The binder covered a largely helical, largely hydrophobic surface of an FCD domain-containing protein from Loktanella, with some charged side chains among the nonpolar ones.

Target sequence: MQDIQSRVKQLKRPGLLVRAALFGVDEYRRSRDLQRLLPGLGSAAHGPVLIALLESERALEDERIAHQMAYSVARHIDLLTAIMAEHRDFEAVQRARALS

Starting minibinder, 78 residues: MLEKVISLIKSLASKAPPEDHFVVLLAKGLISTIEDEYPNDEKALRRLAKKLSKMNYEDFKKYLIKLSYPPNPIPENQ

Computed backbone of the complex, before any changes:
């Protein structure tokens, strides 16, 4: 199984952006941060949350590539951080279920 | 020279207000990049230290944001 860093690098994002997001993972708090990142998404399992985060990150990446003024580096780092943290937690849950 | 560059980056990042926490994360990412990719390239480190020493905080913030916008399109050869 590829580690989470490898999966994010396969998205072909700038290395500095990825490294910055990794430093944010330890600071991520789902209850505080997820509502801000995905307004309107209620409490949900890691899978549906990951799908929504990946869709939002894709849209923001398209803005970055197109050099759109709406693009926010701060938001992009926050989305990547959330994806990394949620993926880590999702895999831990899946691993625990496999052992039970 | 590696220590001087890291010290300059940390000094600039320490000036970040709370709303600019993403700048602190970018600065940590830059340090990590330097340590991994050219820790012993004295010429490159000297050039970077000279550049950083001329920056105020707002210059540094703009610099890190600019580094996050890769200008490398996929080659257009057809």
């Amino acid at each position: 199984m590829q580690d989470i860093q490898s999966r994010v690098k396969q998205l072909k994002r700038p290395g500095l952006l990825v490294r910055a997001a990794l430093f944010g993972v330890d600071e991520y708090r789902r209850s505080r941060d997820l509502q801000r990142l995905l307004p309107g998404l209620g409490s949900a399992a890691h899978g549906p949350v990951l799908i929504a985060l990946l869709e939002s990150e894709r849209a923001l990446e398209d803005e970055r590539i197109a050099h759109q003024m709406a693009y926010s580096v701060a938001r992009h780092i926050d989305l990547l951080t959330a994806i990394m943290a949620e993926h880590r937690d999702f895999e831990a849950v899946q691993r625990a279920r496999a052992l039970s | 020279m590696l220590e001087k560059v890291i010290s300059l980056i940390k000094s600039l990042a320490s000036k970040a207000p709370p709303e600019d926490h993403f700048v602190v994360l970018l600065a940590k990412g830059l340090i990590s990049t330097i340590e991994d990719e050219y820790p012993n390239d004295e010429k490159a480190l000297r050039r970077l230290a000279k550049k950083l020493s001329k920056m105020n905080y707002e210059d540094f913030k703009k610099y890190l944001i600019k580094l996050s916008y890769p200008p490398n399109p996929i080659p257009e050869n057809q």

All structures were predicted, and every effect reflects a model's rating of the interface rather than a measurement.

At the start, the binder's second helix laid Phe22, Leu25 and Leu26 against the target's nonpolar surface, while its Ser32, Thr33, Asp36 and Glu37 gathered around target Arg19. The end of the fourth helix added further packing. Each variant was made from the working design, the best one so far, and compared with it.

The first mutation was leucine 25 to alanine, in the binder's second helix, where the leucine rested against target Ala20, Phe23 and Gly24. Computed binding went down sharply. The variant could not be placed on the target with confidence. Small residues such as alanine and glycine leave a hollow on a helix surface, and the leucine probably filled it.

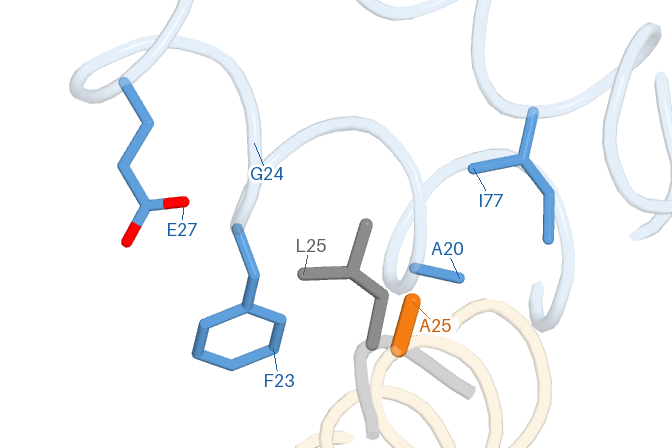
Leucine 25 to alanine, with the old side chain in gray, the new one in orange, and target Ala20, Phe23, Gly24, Glu27 and Ile77 in blue. Throughout, dashed lines are the polar contacts of just the one model drawn; the text follows the consensus of the predictions, so the two can differ.

One turn along came glycine 29 to tyrosine. The glycine only grazed target Leu16, Arg19, Ala20 and Phe23. The calculation strongly disfavored this variant and gave no reliable bound arrangement. Having no side chain likely let the helix lie close to the target, leaving no room for a ring.

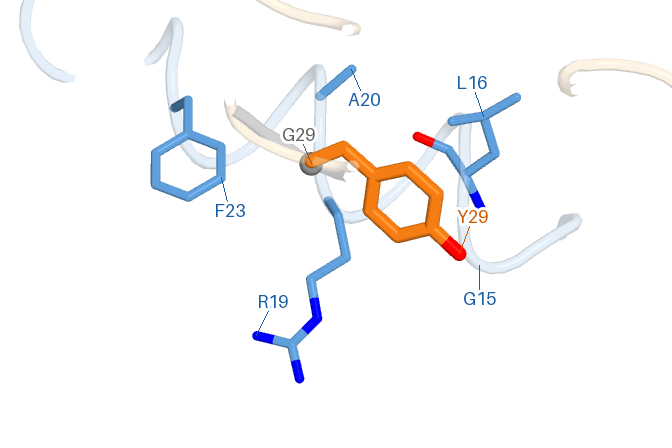
Glycine 29 to tyrosine, with target Leu16, Arg19, Ala20 and Phe23.

Glutamate 76 to leucine changed a loop residue in the binder's tail that had no lasting contact with the target. Predicted affinity rose greatly, and this became the working design. The leucine nestled against target Leu11, Leu80 and Met84, and its backbone hydrogen-bonded to that of Leu11. Elsewhere, binder Ile65 met target Val73, binder Pro73 met target Lys12, and binder Tyr69 gained a backbone hydrogen bond with target Arg64, although binder Asp36 stopped packing against target Arg19. A nonpolar side chain probably anchored the tail in a patch where burying a charge would be costly.

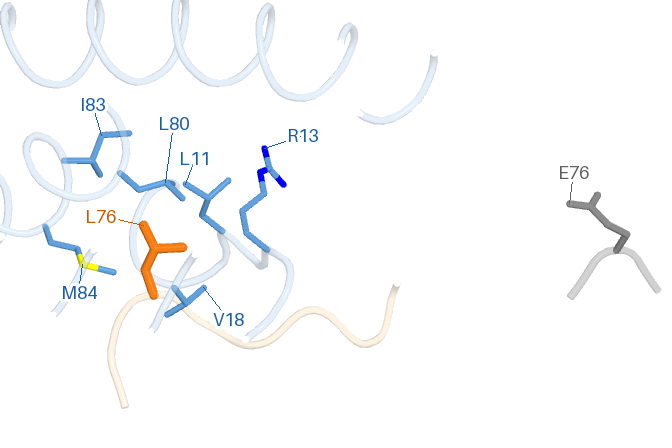
Glutamate 76 to leucine, with the old binder overlaid on the new pose beside target Leu11, Leu80, Ile83 and Met84.

Back in the second helix, leucine 26 to phenylalanine replaced a side chain touching target Leu16, Ala20 and Ile77. Predicted affinity fell steeply. The ring kept those partners and added target Leu17 and Val73, but binder Tyr69 lost target Tyr71. The extra bulk may have disturbed the fit nearby, so touching more residues need not mean packing better.

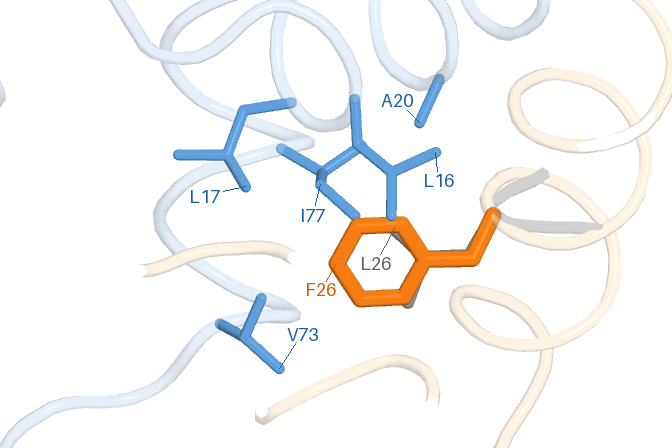
Leucine 26 to phenylalanine, among target Leu16, Leu17, Ala20, Val73 and Ile77.

Aspartate 59 to glutamate lengthened a fourth-helix side chain with no regular target partner. Computed binding stayed about level, and the working design was kept. The glutamate found no partner either, as might be expected of a conservative change outside the interface.

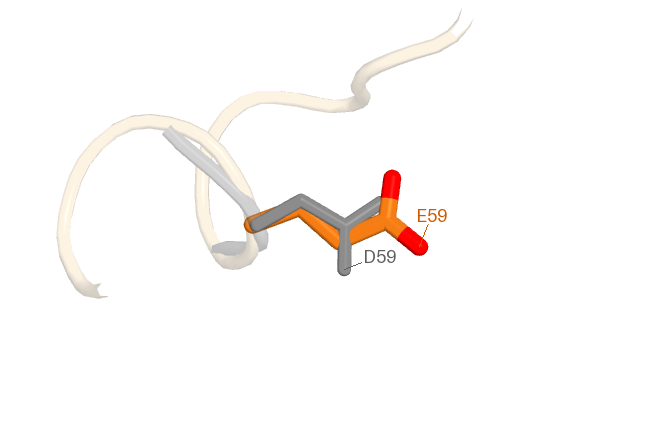
Aspartate 59 to glutamate, with no target residue near enough to draw.

Isoleucine 74 to tyrosine lay in a short strand of the binder's tail. The isoleucine touched target Gly15 and Val18 and shared a backbone hydrogen bond with target Arg13. The calculation showed no real preference, so isoleucine stayed. Tyrosine retained the bond and Gly15 but lost Val18, while binder Ile65 and Pro73 parted from target Val73 and Arg13, respectively. Backbone pairing can accommodate many side chains, which may explain the tolerance.

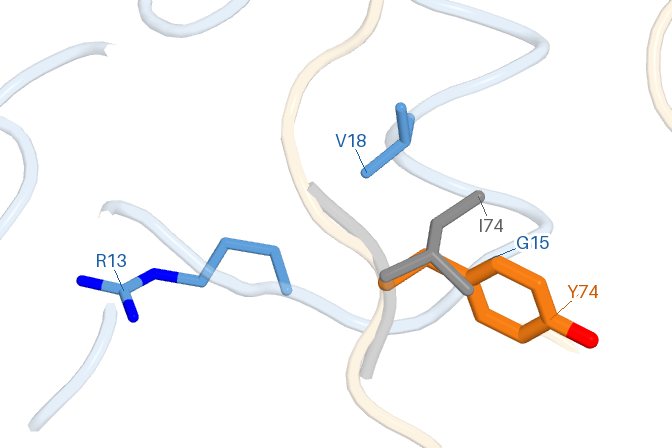
Isoleucine 74 to tyrosine, beside target Arg13, Gly15 and Val18.

In the fourth helix, leucine 64 to tyrosine replaced a residue that just brushed target Leu16. Computed binding went down. The tyrosine packed against Leu16, and binder Asp36 and Pro75 gained packing with target Arg19 and Lys12, respectively. These added contacts did not explain the decline.

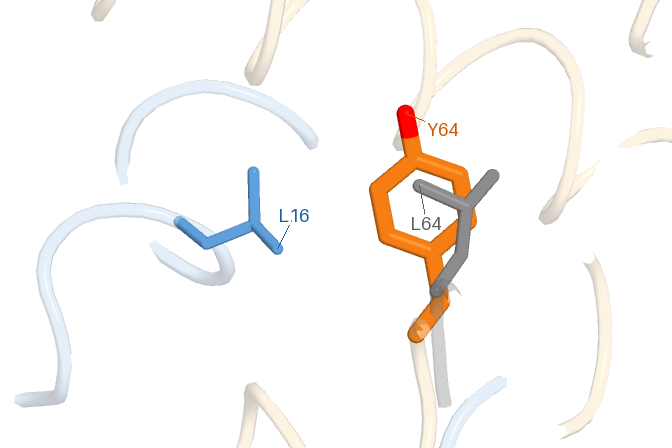
Leucine 64 to tyrosine, next to target Leu16.

Glutamine 78 to valine altered the binder's C-terminal residue, which made only glancing contact with target Val18. Predicted affinity hardly moved, and the mutation was not kept. Valine reached target Met84 and His87, and binder Asp36 packed against target Arg19. Contacts at a mobile chain end may be worth little.

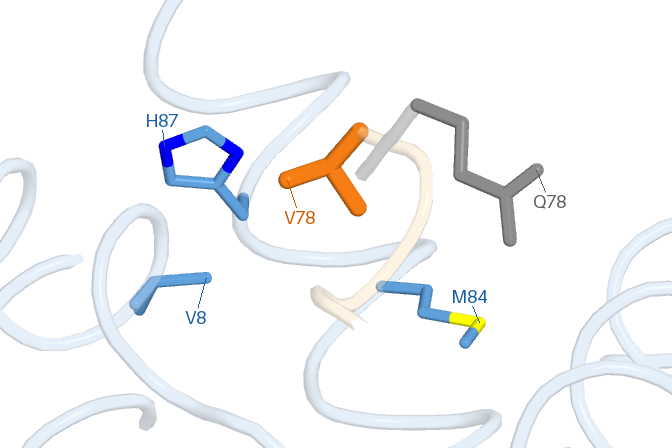
Glutamine 78 to valine, with the old binder overlaid on the new pose near target Val8, Met84 and His87.

Isoleucine 74 to glutamine revisited the strand residue that paired with target Arg13 and touched Gly15 and Val18. The change was computed to be roughly neutral and was left behind. Glutamine held no consistent contact, which suggested that even the backbone bond here was dispensable.

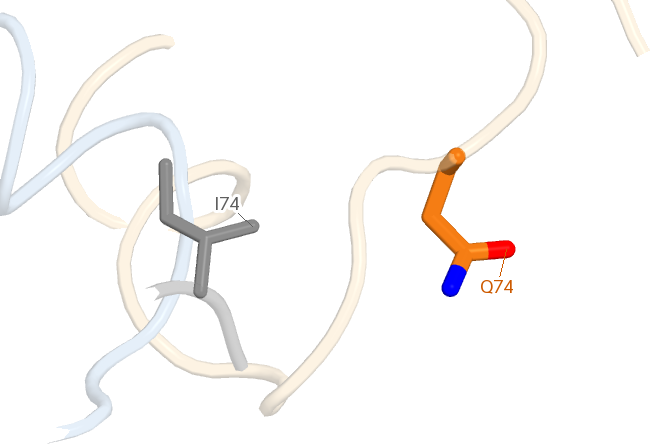
Isoleucine 74 to glutamine, with the old binder overlaid on the new pose and no target residue close enough to show.

Leucine 26 to valine shortened the binder side chain lying against target Leu16, Ala20 and Ile77. Computed binding was essentially unchanged, and leucine remained. Valine kept only Leu16, while binder Ser68 picked up target Val73. Taken with the phenylalanine variant, this implied that the site tolerated lost volume much better than added bulk.

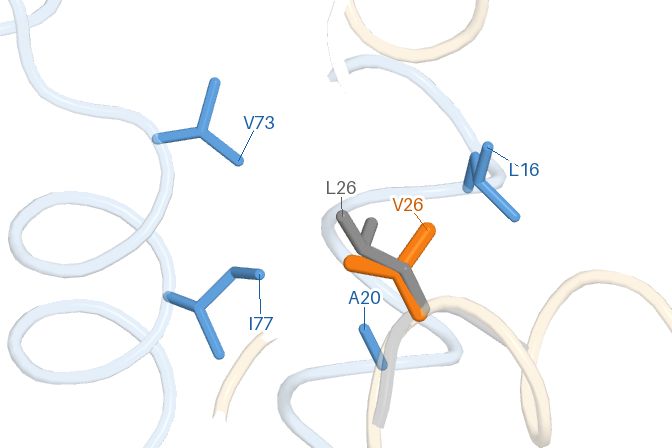
Leucine 26 to valine, with target Leu16, Ala20, Val73 and Ile77.

Leucine 25 to valine made the same exchange next door, where leucine covered target Ala20, Phe23 and Gly24. It was computed to be highly unfavorable. Valine reached only Ala20, binder His21 lost its hydrogen bond and packing with target Glu27, and binder Leu26 lost target Ala20. As with alanine, being nonpolar was apparently not enough without leucine's reach.

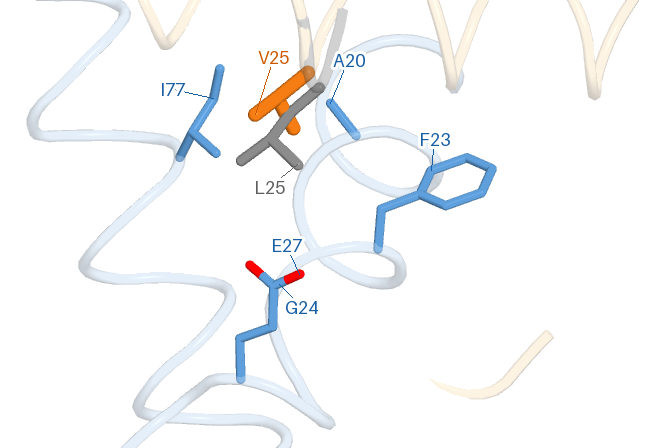
Leucine 25 to valine, facing target Ala20, Phe23, Gly24 and Glu27.

Serine 68 to proline came near the end of the fourth helix, where serine leaned on target Leu17. Predicted affinity held about steady, and serine was retained. Proline had no stable partner, and binder Leu26, Ile65 and Tyr69 lost contacts while binder Asp36 and Pro75 gained some. These shifts may have offset each other.

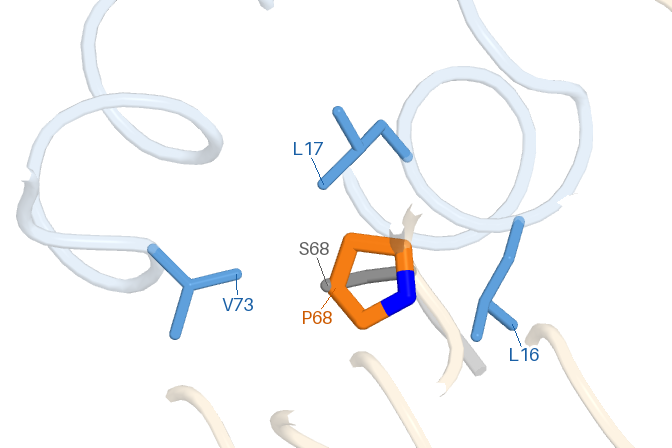
Serine 68 to proline, near target Leu16, Leu17 and Val73.

In the following loop, proline 70 to isoleucine replaced a residue that by then only skimmed target Pro14. Computed binding went up, making this the working design. Isoleucine likewise only skimmed Pro14, but binder Leu76 now also reached target Ile83, and binder Tyr69 lost its backbone hydrogen bond with target Arg64. The benefit was probably indirect: removing proline's rigid ring may have let the tail settle better.

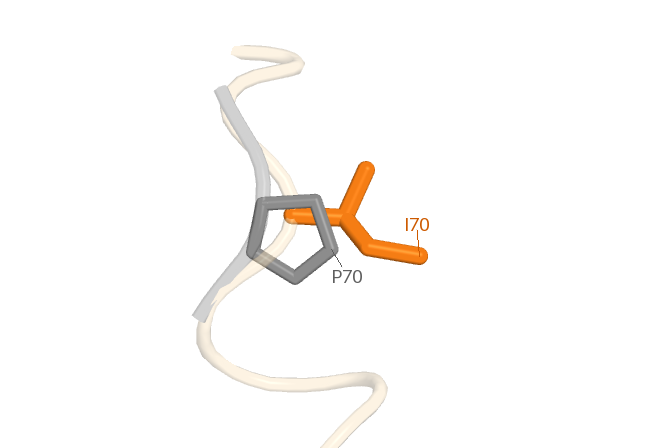
Proline 70 to isoleucine, with no target residue within drawing distance.

Proline 75 to isoleucine changed a binder strand residue in light contact with target Lys9, Leu11, Lys12 and Val18. The calculation disfavored it. Isoleucine made no lasting contact, binder Asn72 lost its backbone pairing with target Gly15, and binder Ser68 and Pro73 left target Leu17 and Lys12, respectively. Here, proline's stiffness may have held the tail in a useful shape.

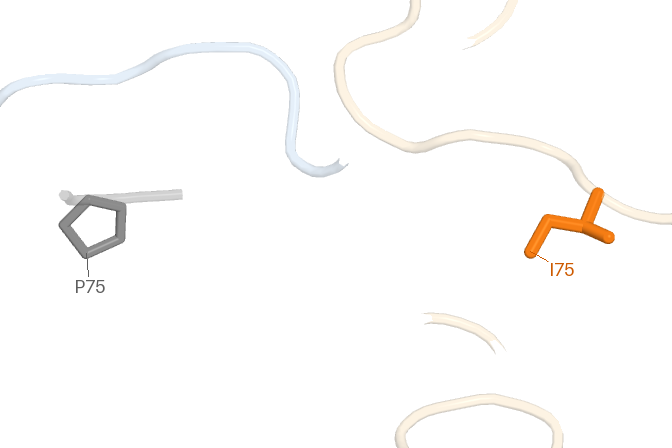
Proline 75 to isoleucine, with the old binder overlaid on the new pose and no target residue near enough to draw.

Leucine 30 to glutamate put a charge in the second helix, where leucine scarcely met target Leu16. Predicted affinity was much the same, so the working design stood. Glutamate kept that marginal contact, and binder Ile65 lost target Val73. The position was probably exposed enough for a charge to stay hydrated.

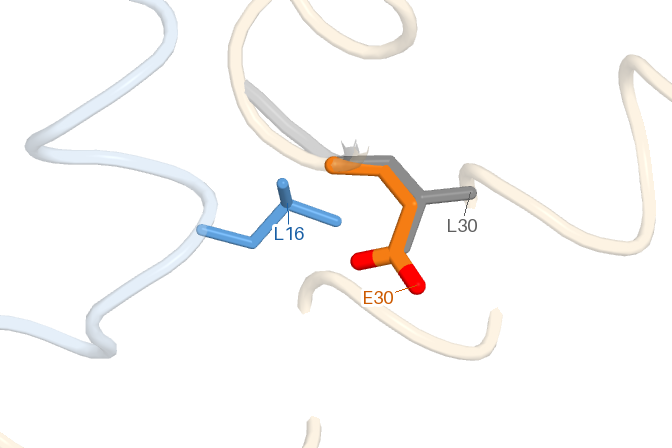
Leucine 30 to glutamate, beside target Leu16.

Glutamate 37 to glutamine neutralized a second-helix residue that formed a salt bridge with target Arg19. Computed binding changed little, and glutamate was kept. Glutamine only brushed the arginine, and binder Leu76 lost target Ile83. The arginine's other polar partners may have sufficed.

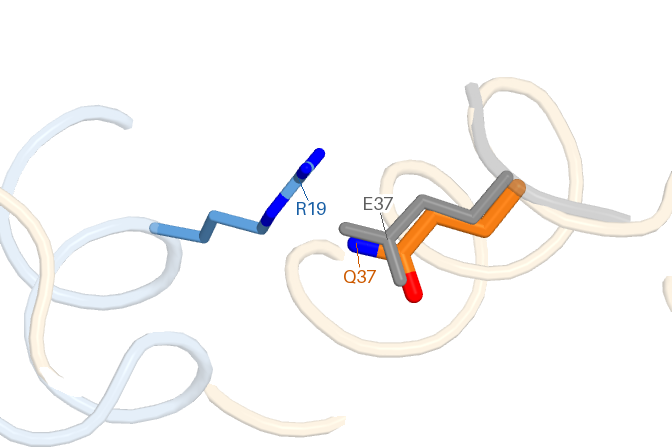
Glutamate 37 to glutamine, with target Arg19.

The best design overall combined glutamate 76 to leucine with proline 70 to isoleucine. Its predicted affinity was far above that of the start, and its interface was modelled with confidence.

Final sequence: MLEKVISLIKSLASKAPPEDHFVVLLAKGLISTIEDEYPNDEKALRRLAKKLSKMNYEDFKKYLIKLSYIPNPIPLNQ

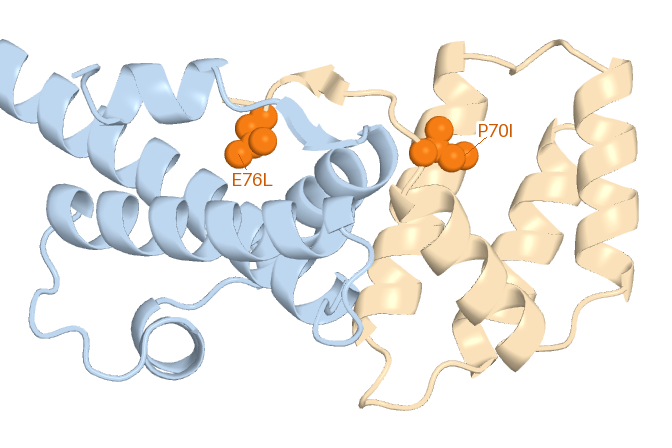
The final complex, with the target in pale blue, the binder in pale orange, and the side chains of binder Ile70 and Leu76 as orange spheres.

For this target, the predictions favored a closely fitted helix and an anchored tail. On the binder's helix, they favored leucine at 25 to span target Ala20, Phe23 and Gly24, glycine over a large ring at 29, and a modest aliphatic side chain at 26. Binder His21, Phe22 and the polar residues around target Arg19 also lined the interface, though of these only Glu37 was varied, and its charge appeared dispensable.

In the tail, the predictions favored leucine at 76 against target Leu11, Leu80, Ile83 and Met84, along with isoleucine at 70 and proline at 75, while position 74 accepted quite different side chains. The changes to avoid, by these calculations, were shortening Leu25, placing aromatic bulk at 26, 29 or 64, and trading Pro75 for isoleucine.